Scientist: The target is a TetR/AcrR family transcriptional regulator from Propionibacteriaceae: MTTTVDGPVSRRERNKAEKQRRILAAARSLFATKPFDEVTTQEVAETADVATGTLFNYATSKAELLMWVANGFTEEVLIGRIADSVAGLTDSDAAVDHICALLEPIVEVATRRPENFAAYTRESLFGPPGPHRSEALDVLAALETRIGEILVADPHRQLRQGLTPREAGRLVWSSMCMELLGMSLGHRCTRDQRAVLRDYVDSLVHGMLVGP

The starting minibinder is: MTLEELNEKALKILREQKDLAFKAMYILSKGGENSEEFKKVKEEFMKKHEELEEVLRQYKEKRRKR

This is the structural model for those sequences.
């Protein structure tokens, strides 16, 4: 973004963007190191070097801060994978590789703090309306859409009758969601989470695609 | 069981797990983490999780034998 425009509106926009950046960085750091229940909005404000009242101009609750951080991370993952071409995806194993590469950064972060993943899920489903809650639905739809695009990139293979690409992507992502929520509910997994991810994706992808 | 039947079973279990997860998150949203209802939903969720893992393991094994 070029910021060579001078004027009161342009300066105000730059100052707001800077505060947003500091608040997000503070929230990202705190949610990475502490469970959701242990993070406070005062802590975020102090870490971001903003007044608590100023913080609430950008995020109306701790849940909105968590969703803001998580949505931004997922968007960065999606943007980072745009450069990966789906051209040349010629078999189901290649699709598995690409889907695993896409999901692995998200699963890694969620696995470190399963309680934060559960809080994100709970608040996105049942929390009060808010801009980052609305954004969460769009971001998850984009993730599911991307998975679906990977699945149907090879024209020689088709999804099973009755599945759209979006629905298939949702099923793949949902299987990981159930694993991650299980961890937050006390499920102990002794296996490497990357291996778990690959096993689920491998089985579901090969089960949903038909053809040579 | 055929590969198709195993996959259909996995999808059915996954949908059931999603319903249980929804109930669990709803109960938590009302502060019911210590309720008997939450305990029962969590136990059912974990049972379905184990069932799903077993079905997917069978699918993977049967596919590799082809």
């Amino acid at each position: 973004m070029t910021t060579t425009v001078d004027g009161p509106v342009s300066r105000r926009e730059r100052n707001k963007a800077e505060k947003q950046r500091r608040i997000l960085a503070a929230a990202r750091s705190l949610f990475a190191t502490k469970p959701f229940d242990e993070v406070t909005t005062q802590e975020v404000a102090e870490t971001a070097d903003v007044a608590t009242g100023t913080l609430f101009n950008y995020a109306t609750s701790k849940a909105e801060l968590l969703m803001w951080v998580a949505n931004g991370f997922t968007e960065e993952v999606l943007i980072g994978r745009i450069a990966d071409s789906v051209a040349g995806l010629t078999d189901s194993d290649a699709a598995v590789d690409h889907i695993c590469a896409l999901l692995e950064p998200i699963v890694e972060v969620a696995t470190r703090r399963p309680e934060n993943f559960a809080a994100y899920t709970r608040e996105s489903l049942f929390g009060p309306p808010g801009p980052h809650r609305s954004e969460a639905l769009d971001v998850l739809a984009a993730l599911e859409t991307r998975i679906g695009e990977i699945l149907v990139a090879d024209p020689h293979r088709q999804l099973r009758q009755g599945l759209t690409p979006r629905e298939a992507g949702r099923l793949v992502w949902s299987s990981m969601c159930m694993e991650l929520l299980g961890m937050s509910l006390g499920h102990r997994c002794t296996r490497d989470q990357r291996a778990v991810l690959r096993d689920y994706v491998d089985s579901l992808v090969h089960g949903m695609l038909v053809g040579p | 069981m055929t590969l198709e039947e195993l996959n259909e079973k996995a999808l059915k279990i996954l949908r059931e797990q999603k319903d249980l997860a929804f109930k669990a998150m709803y109960i938590l949203s009302k502060g019911g983490e210590n309720s008997e209802e939450f305990k029962k939903v969590k136990e059912e969720f974990m049972k379905k999780h184990e069932e799903l893992e077993e079905v997917l393991r069978q699918y993977k094994e049967k596919r590799r034998k082809r």

Colleague: The structures and binding effects here may be plausible, but all are computed and none is measured.

Scientist: What does Phe38Gln/Lys60Gly do to the binder?

Colleague: It is predicted to impair binding. Both positions lie in the binder's second helix, where Phe38 rests on target Leu185 and Lys60 forms a salt bridge with target Asp199. Glutamine is more polar than phenylalanine, while glycine removes the charge and tends to loosen helices. The mutant has no reliable pose, and either replacement could be responsible.

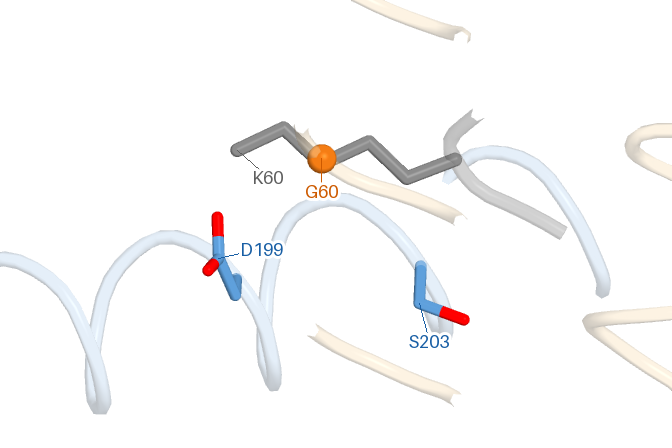
Lys60Gly near target Asp199 and Ser203, with the old side chain gray, the new one orange and target residues blue. Only one of the repeated predictions is pictured each time, with dashes for its possible hydrogen bonds; the text counts only contacts that most of the models share.

Scientist: How about Glu53Asp/Tyr59Leu?

Colleague: The pair is predicted to be tolerated, with little change. In the second helix, Asp53 keeps the hydrogen bond to target Tyr200 and no longer sits close to the like charge of target Glu179. However, Leu59 only grazes target Ser203, which tyrosine packed against, and binder Arg63 loses its hydrogen bond to target His206. These effects may cancel, and the parent sequence stays.

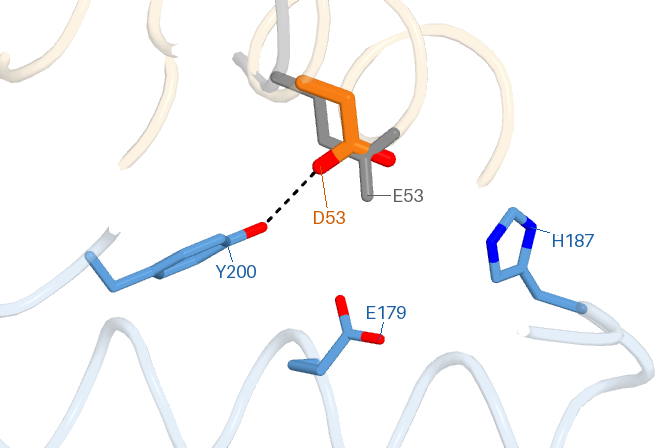
Glu53Asp with target Glu179, His187 and Tyr200.

Scientist: And Ser29Gln/Arg63Gln?

Colleague: Computed binding goes down sharply. Ser29, in the binder's first helix, fits against target Arg122 and Phe126, where glutamine may be too long. Arg63, near the end of the second, makes a salt bridge to target Asp202 and a hydrogen bond to His206. Neutral glutamine cannot keep that charge pairing, though the mutant's pose is too uncertain to show what it does instead.

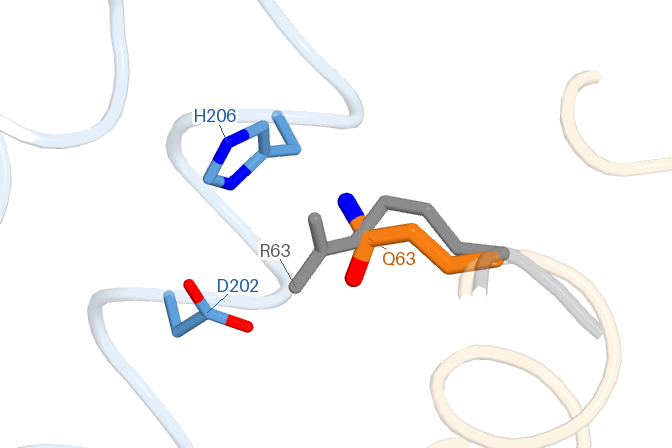
Arg63Gln overlaid on the parent's pose, beside target Asp202 and His206.

Scientist: What if the pairing is Leu11Gly/Arg63Gln?

Colleague: That is a much poorer predicted binder too, with no dependable pose. Glycine strips away the first-helix side chain that packs against target Leu171, and the charge at binder position 63 is again gone. The shared Arg63Gln is a suspect, but each mutant has another plausible cause.

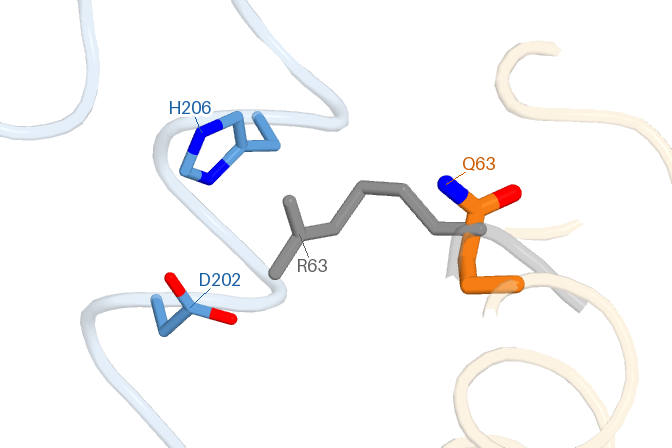
Arg63Gln with target Asp202 and His206, superimposed on the parent's pose.

Scientist: What happens with Lys18Tyr/Phe22Trp/Tyr26Phe?

Colleague: Predicted affinity is lower. These positions run along one face of the first helix: Lys18 lies against target Ser174 and Met178, Phe22 against Leu125 and Phe126, and Tyr26 against Phe126. The bulkier rings at 18 and 22 might crowd this surface, but without a trustworthy pose that remains a guess.

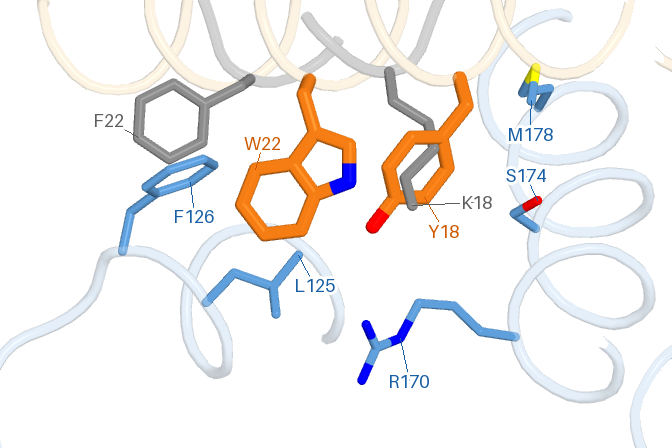
Lys18Tyr and Phe22Trp among target Leu125, Phe126, Arg170, Ser174 and Met178.

Scientist: Where does Ala21Ser/Lys60Arg/Arg63Tyr land?

Colleague: It is predicted to be damaging, and no pose is convincing. Serine puts a hydroxyl where binder Ala21 meets the nonpolar target Met178. Arg60 retains a positive charge that could pair with target Asp199, but Tyr63 has none to offer Asp202. Their separate effects are unknown.

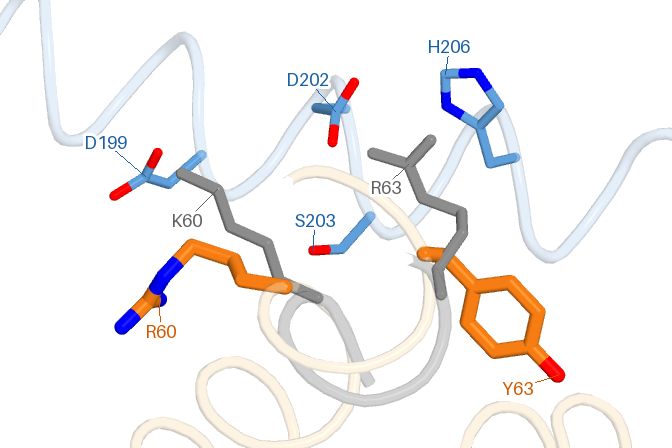
Lys60Arg and Arg63Tyr laid onto the parent's pose, near target Asp199, Asp202, Ser203 and His206.

Scientist: What about Lys18Val/Phe22Asp/Tyr59Arg?

Colleague: Computed binding drops steeply. Valine shortens the side chain facing target Ser174 and Met178, and arginine replaces the ring against target Ser203. My main suspect is binder Asp22, which would bring a charge to the hydrophobic target Leu125 and Phe126. The mutant cannot be placed with confidence, so this is inference.

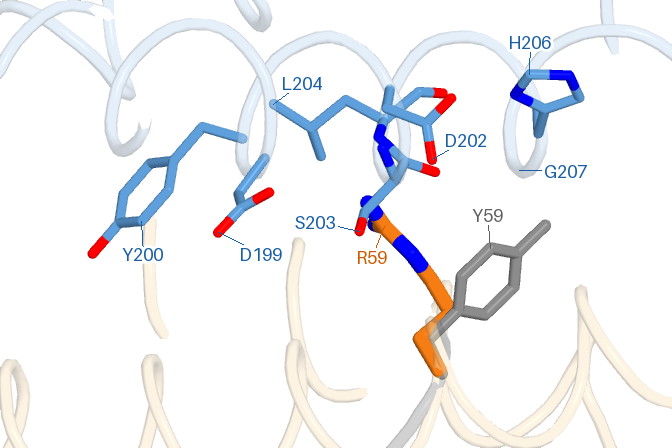
Tyr59Arg overlaid on the parent's pose, with target Asp199, Tyr200, Ser203, His206 and Gly207.

Scientist: And Leu11Tyr by itself?

Colleague: This single replacement is predicted to impair binding. Binder Leu11 makes a nonpolar contact with target Leu171, and a larger, rigid ring with a hydroxyl may not fit that space. No reliable pose emerges to confirm the reason.

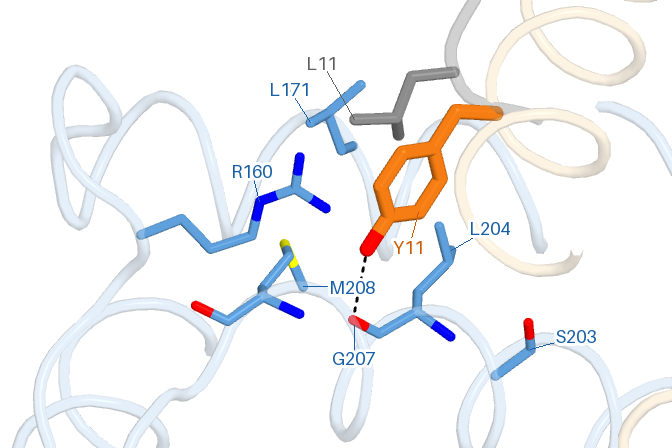
Leu11Tyr amid target Arg160, Leu171, Leu204, Gly207 and Met208.

Scientist: How does Glu4Asp/Met25Glu/Tyr59Thr fare?

Colleague: Predicted affinity is far lower, and the pose is unresolved. Binder Glu4 only brushes target Arg160, whereas Met25, in the first helix, nestles among target Thr121, Arg122, Phe126 and Leu181. Burying glutamate there is probably costly, even with an arginine nearby. Threonine also removes the ring that meets target Ser203, so the blame may be shared.

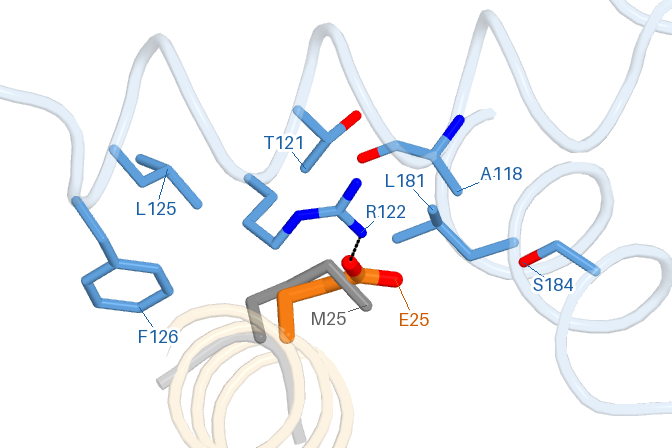
Met25Glu surrounded by target Thr121, Arg122, Leu125, Phe126 and Leu181.

Scientist: What does Lys30Gln/Met46Phe/Leu56Ile do?

Colleague: It is a much better predicted binder and becomes the parent sequence. In the second helix, Phe46 covers the same target residues as methionine: Gly182, Leu185 and His187. A flat ring may suit the surface left open by a glycine. Ile56 keeps leucine's contact with target Tyr200 and also reaches Asp199 and Ser203.

Binder position 30 has no lasting target contact either way. Elsewhere, binder Lys18 gains a hydrogen bond to target Ser174, while binder His49 stops packing on target His187. Closer packing is a plausible explanation, but no single replacement can take the credit.

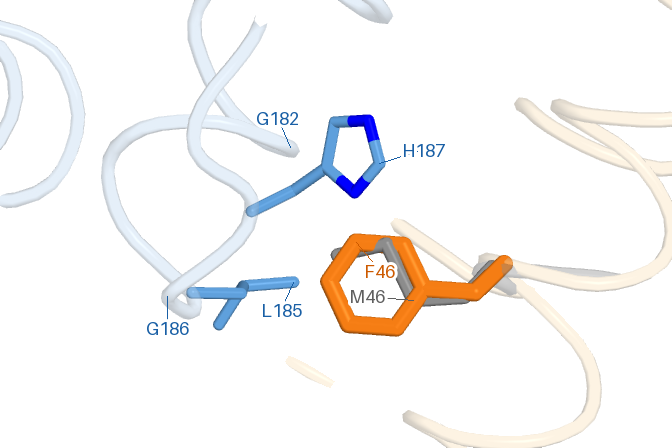
Met46Phe against target Gly182, Leu185, Gly186 and His187.

Scientist: What comes of Lys18Val/Val55Thr on that background?

Colleague: Computed binding goes up, and both replacements carry forward. Binder Val18 gives up lysine's hydrogen bond and packing with target Ser174 but stays against Met178, a suitable nonpolar partner. Position 55, in the second helix, remains without steady target contact. Binder Arg15 now leans on target Leu171, and binder Tyr59 leaves target His206.

The contacts do not clearly explain the gain. Still, Lys18Val also appeared alongside Phe22Asp and Tyr59Arg, which suggests those two caused that earlier drop.

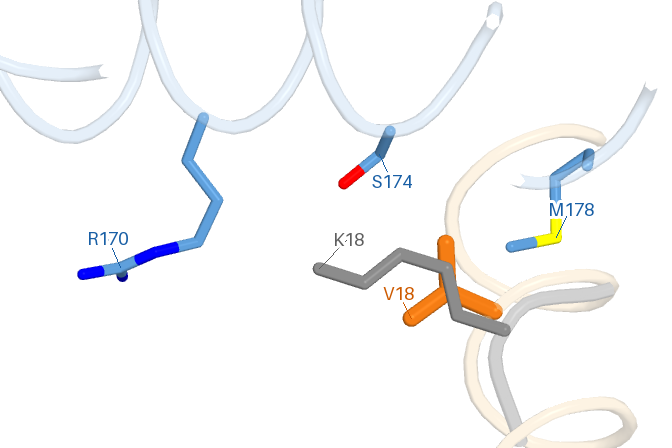
Lys18Val beside target Arg170, Ser174 and Met178.

Scientist: And Phe46Asn/His49Phe?

Colleague: This mutant is a poorer predicted binder. Asn46 hydrogen bonds to the backbone of target Leu185 and still touches His187, but loses the ring's packing on Gly182 and Leu185. A turn along the binder helix, Phe49 adds contact with target Gly182 and His187 but cannot make histidine's hydrogen bond to Glu179. Binder Arg15 and Phe45 lose contacts too. The patch may prefer the nonpolar ring at 46 and the polar one at 49.

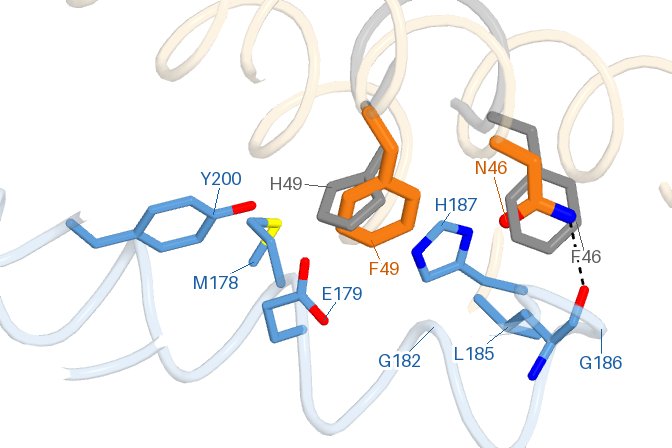
Phe46Asn and His49Phe with target Met178, Glu179, Gly182, Leu185 and His187.

Scientist: What is the effect of Glu8Gln/Leu14Ile/Ala21Val?

Colleague: It is predicted to be very damaging. All three lie in the first helix. Gln8 trades a salt bridge with target Arg160 for a hydrogen bond to the backbone of Gly207. Ile14 keeps target Ser175 but exchanges Leu171 and Ser174 for Leu204, and Val21 reaches target Leu181 as well as Met178.

Despite some new contacts elsewhere, binder Val18 leaves target Met178, binder Phe22 leaves target Phe126, and binder Asn7 loses its hydrogen bond to target Arg160. Branching close to the backbone at 14 and 21 may shift how the helix sits.

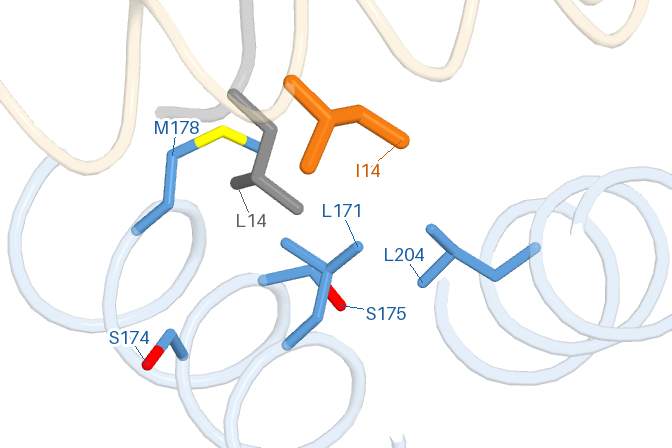
Leu14Ile near target Leu171, Ser174, Ser175, Met178 and Leu204.

Scientist: How about Leu11Phe/Arg15Ser/Leu28Tyr?

Colleague: Computed binding falls a long way. In this parent sequence Leu11 rests on target Met208, and phenylalanine adds Leu204. Tyr28 packs against target Arg122, which leucine hardly reached, but Ser15 loses arginine's contact with target Leu171. Binder Asn7, Phe22 and Met25 also lose contacts with target Arg160, Phe126 and Thr121, respectively. The added rings may make local contacts at the expense of the whole first helix.

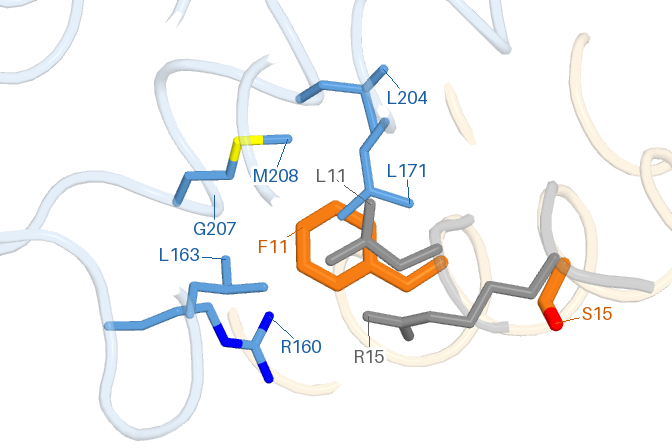
Leu11Phe and Arg15Ser with target Arg160, Leu163, Leu171, Leu204 and Met208.

Scientist: What about Leu11Trp/His49Asn/Glu53Val?

Colleague: Predicted affinity is much lower. Trp11 spreads across target Arg160, Gly207 and Met208, while binder Asn7 loses its contacts with the first two, perhaps through crowding. Asn49 hydrogen bonds to target His187 and Tyr200, abandoning Met178 and Glu179. Val53 removes the like charge near target Glu179 but scarcely reaches Arg191 or Tyr200. The causes are entangled, though every mutant with a ring at binder position 11 has fared worse.

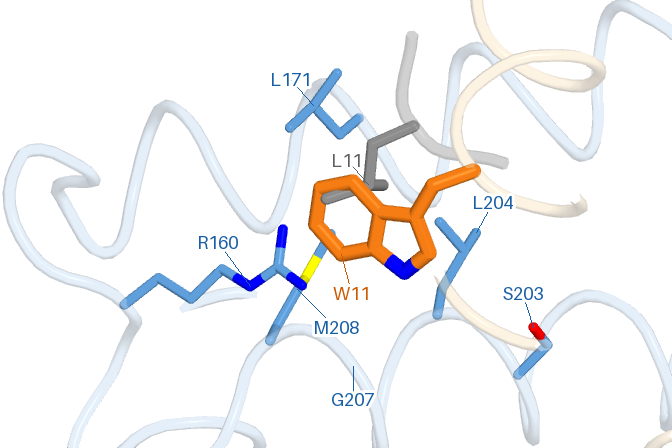
Leu11Trp among target Arg160, Leu171, Leu204, Gly207 and Met208.

Scientist: And Leu52Phe alone?

Colleague: It is predicted to be advantageous and joins the parent sequence. In the second helix, Phe52 keeps leucine's contact with target Tyr200 and extends to Ser175. Neighboring binder Glu53 now packs against Tyr200 and hydrogen bonds to it, although binder Phe45 loses target Leu181. The ring probably fills spare room between the target's serine and tyrosine, and here the gain belongs to one replacement.

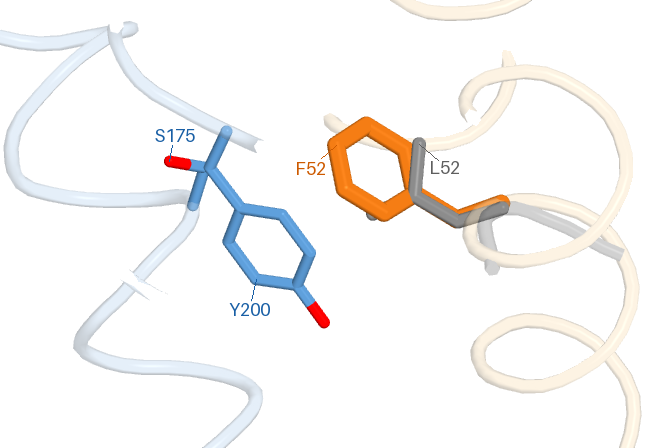
Leu52Phe with target Ser175 and Tyr200.

Scientist: What does Phe22Ile do?

Colleague: Computed binding is essentially unchanged. Binder Ile22 keeps the contact with target Phe126 and lets go of Leu125, suggesting that a nonpolar side chain is enough here without being aromatic. The parent sequence keeps phenylalanine.

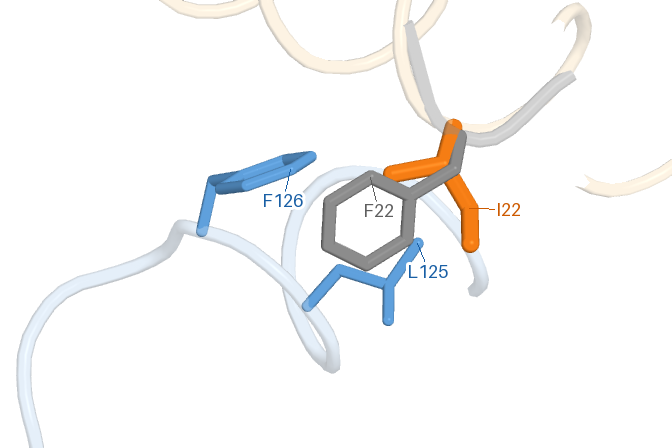
Phe22Ile next to target Leu125 and Phe126.

Scientist: Which design comes out best overall?

Colleague: The one carrying Lys18Val/Lys30Gln/Met46Phe/Leu52Phe/Val55Thr/Leu56Ile. Its predicted binding is far better than the start's, and its interface is modelled with confidence. Its sequence is: MTLEELNEKALKILREQVDLAFKAMYILSQGGENSEEFKKVKEEFFKKHEEFEETIRQYKEKRRKR

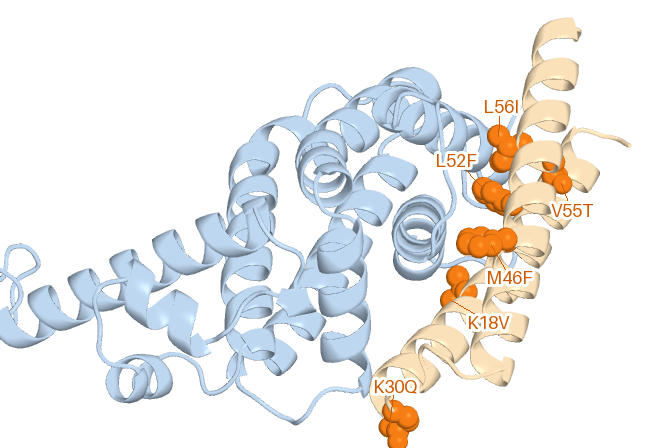
The final complex, with the target pale blue, the binder pale orange and side chains that differ from the start as orange spheres.

Scientist: So what does this target want from a binder?

Colleague: The predictions favor two helices presenting a closely fitted, mostly nonpolar face. On the first, that means leucines at 11 and 14 by target Leu171, compact Val18 and Ala21 on Met178, phenylalanine or isoleucine at 22 against Phe126, and Met25 reaching Thr121 and Leu181. On the second, they favor phenylalanines at 38, 45 and 46 around target Leu185, Phe52 between Ser175 and Tyr200, and Ile56 and Tyr59 by Ser203.

The favored polar pairings are binder His49 with target Glu179, binder Glu53 with target Arg191 and Tyr200, and binder Lys60 and Arg63 with target Asp199 and Asp202.

The predictions argue against rings or glycine at binder position 11, acids at 22 or 25, branched replacements at 14 and 21 together, and loss of positive charge at 60 or 63. Most of these lessons come from combined replacements and remain tentative. The clearest contrast is between two single ones: an aromatic ring is predicted to help at 52 and to hurt at 11, so added bulk seems to pay only where the target has room.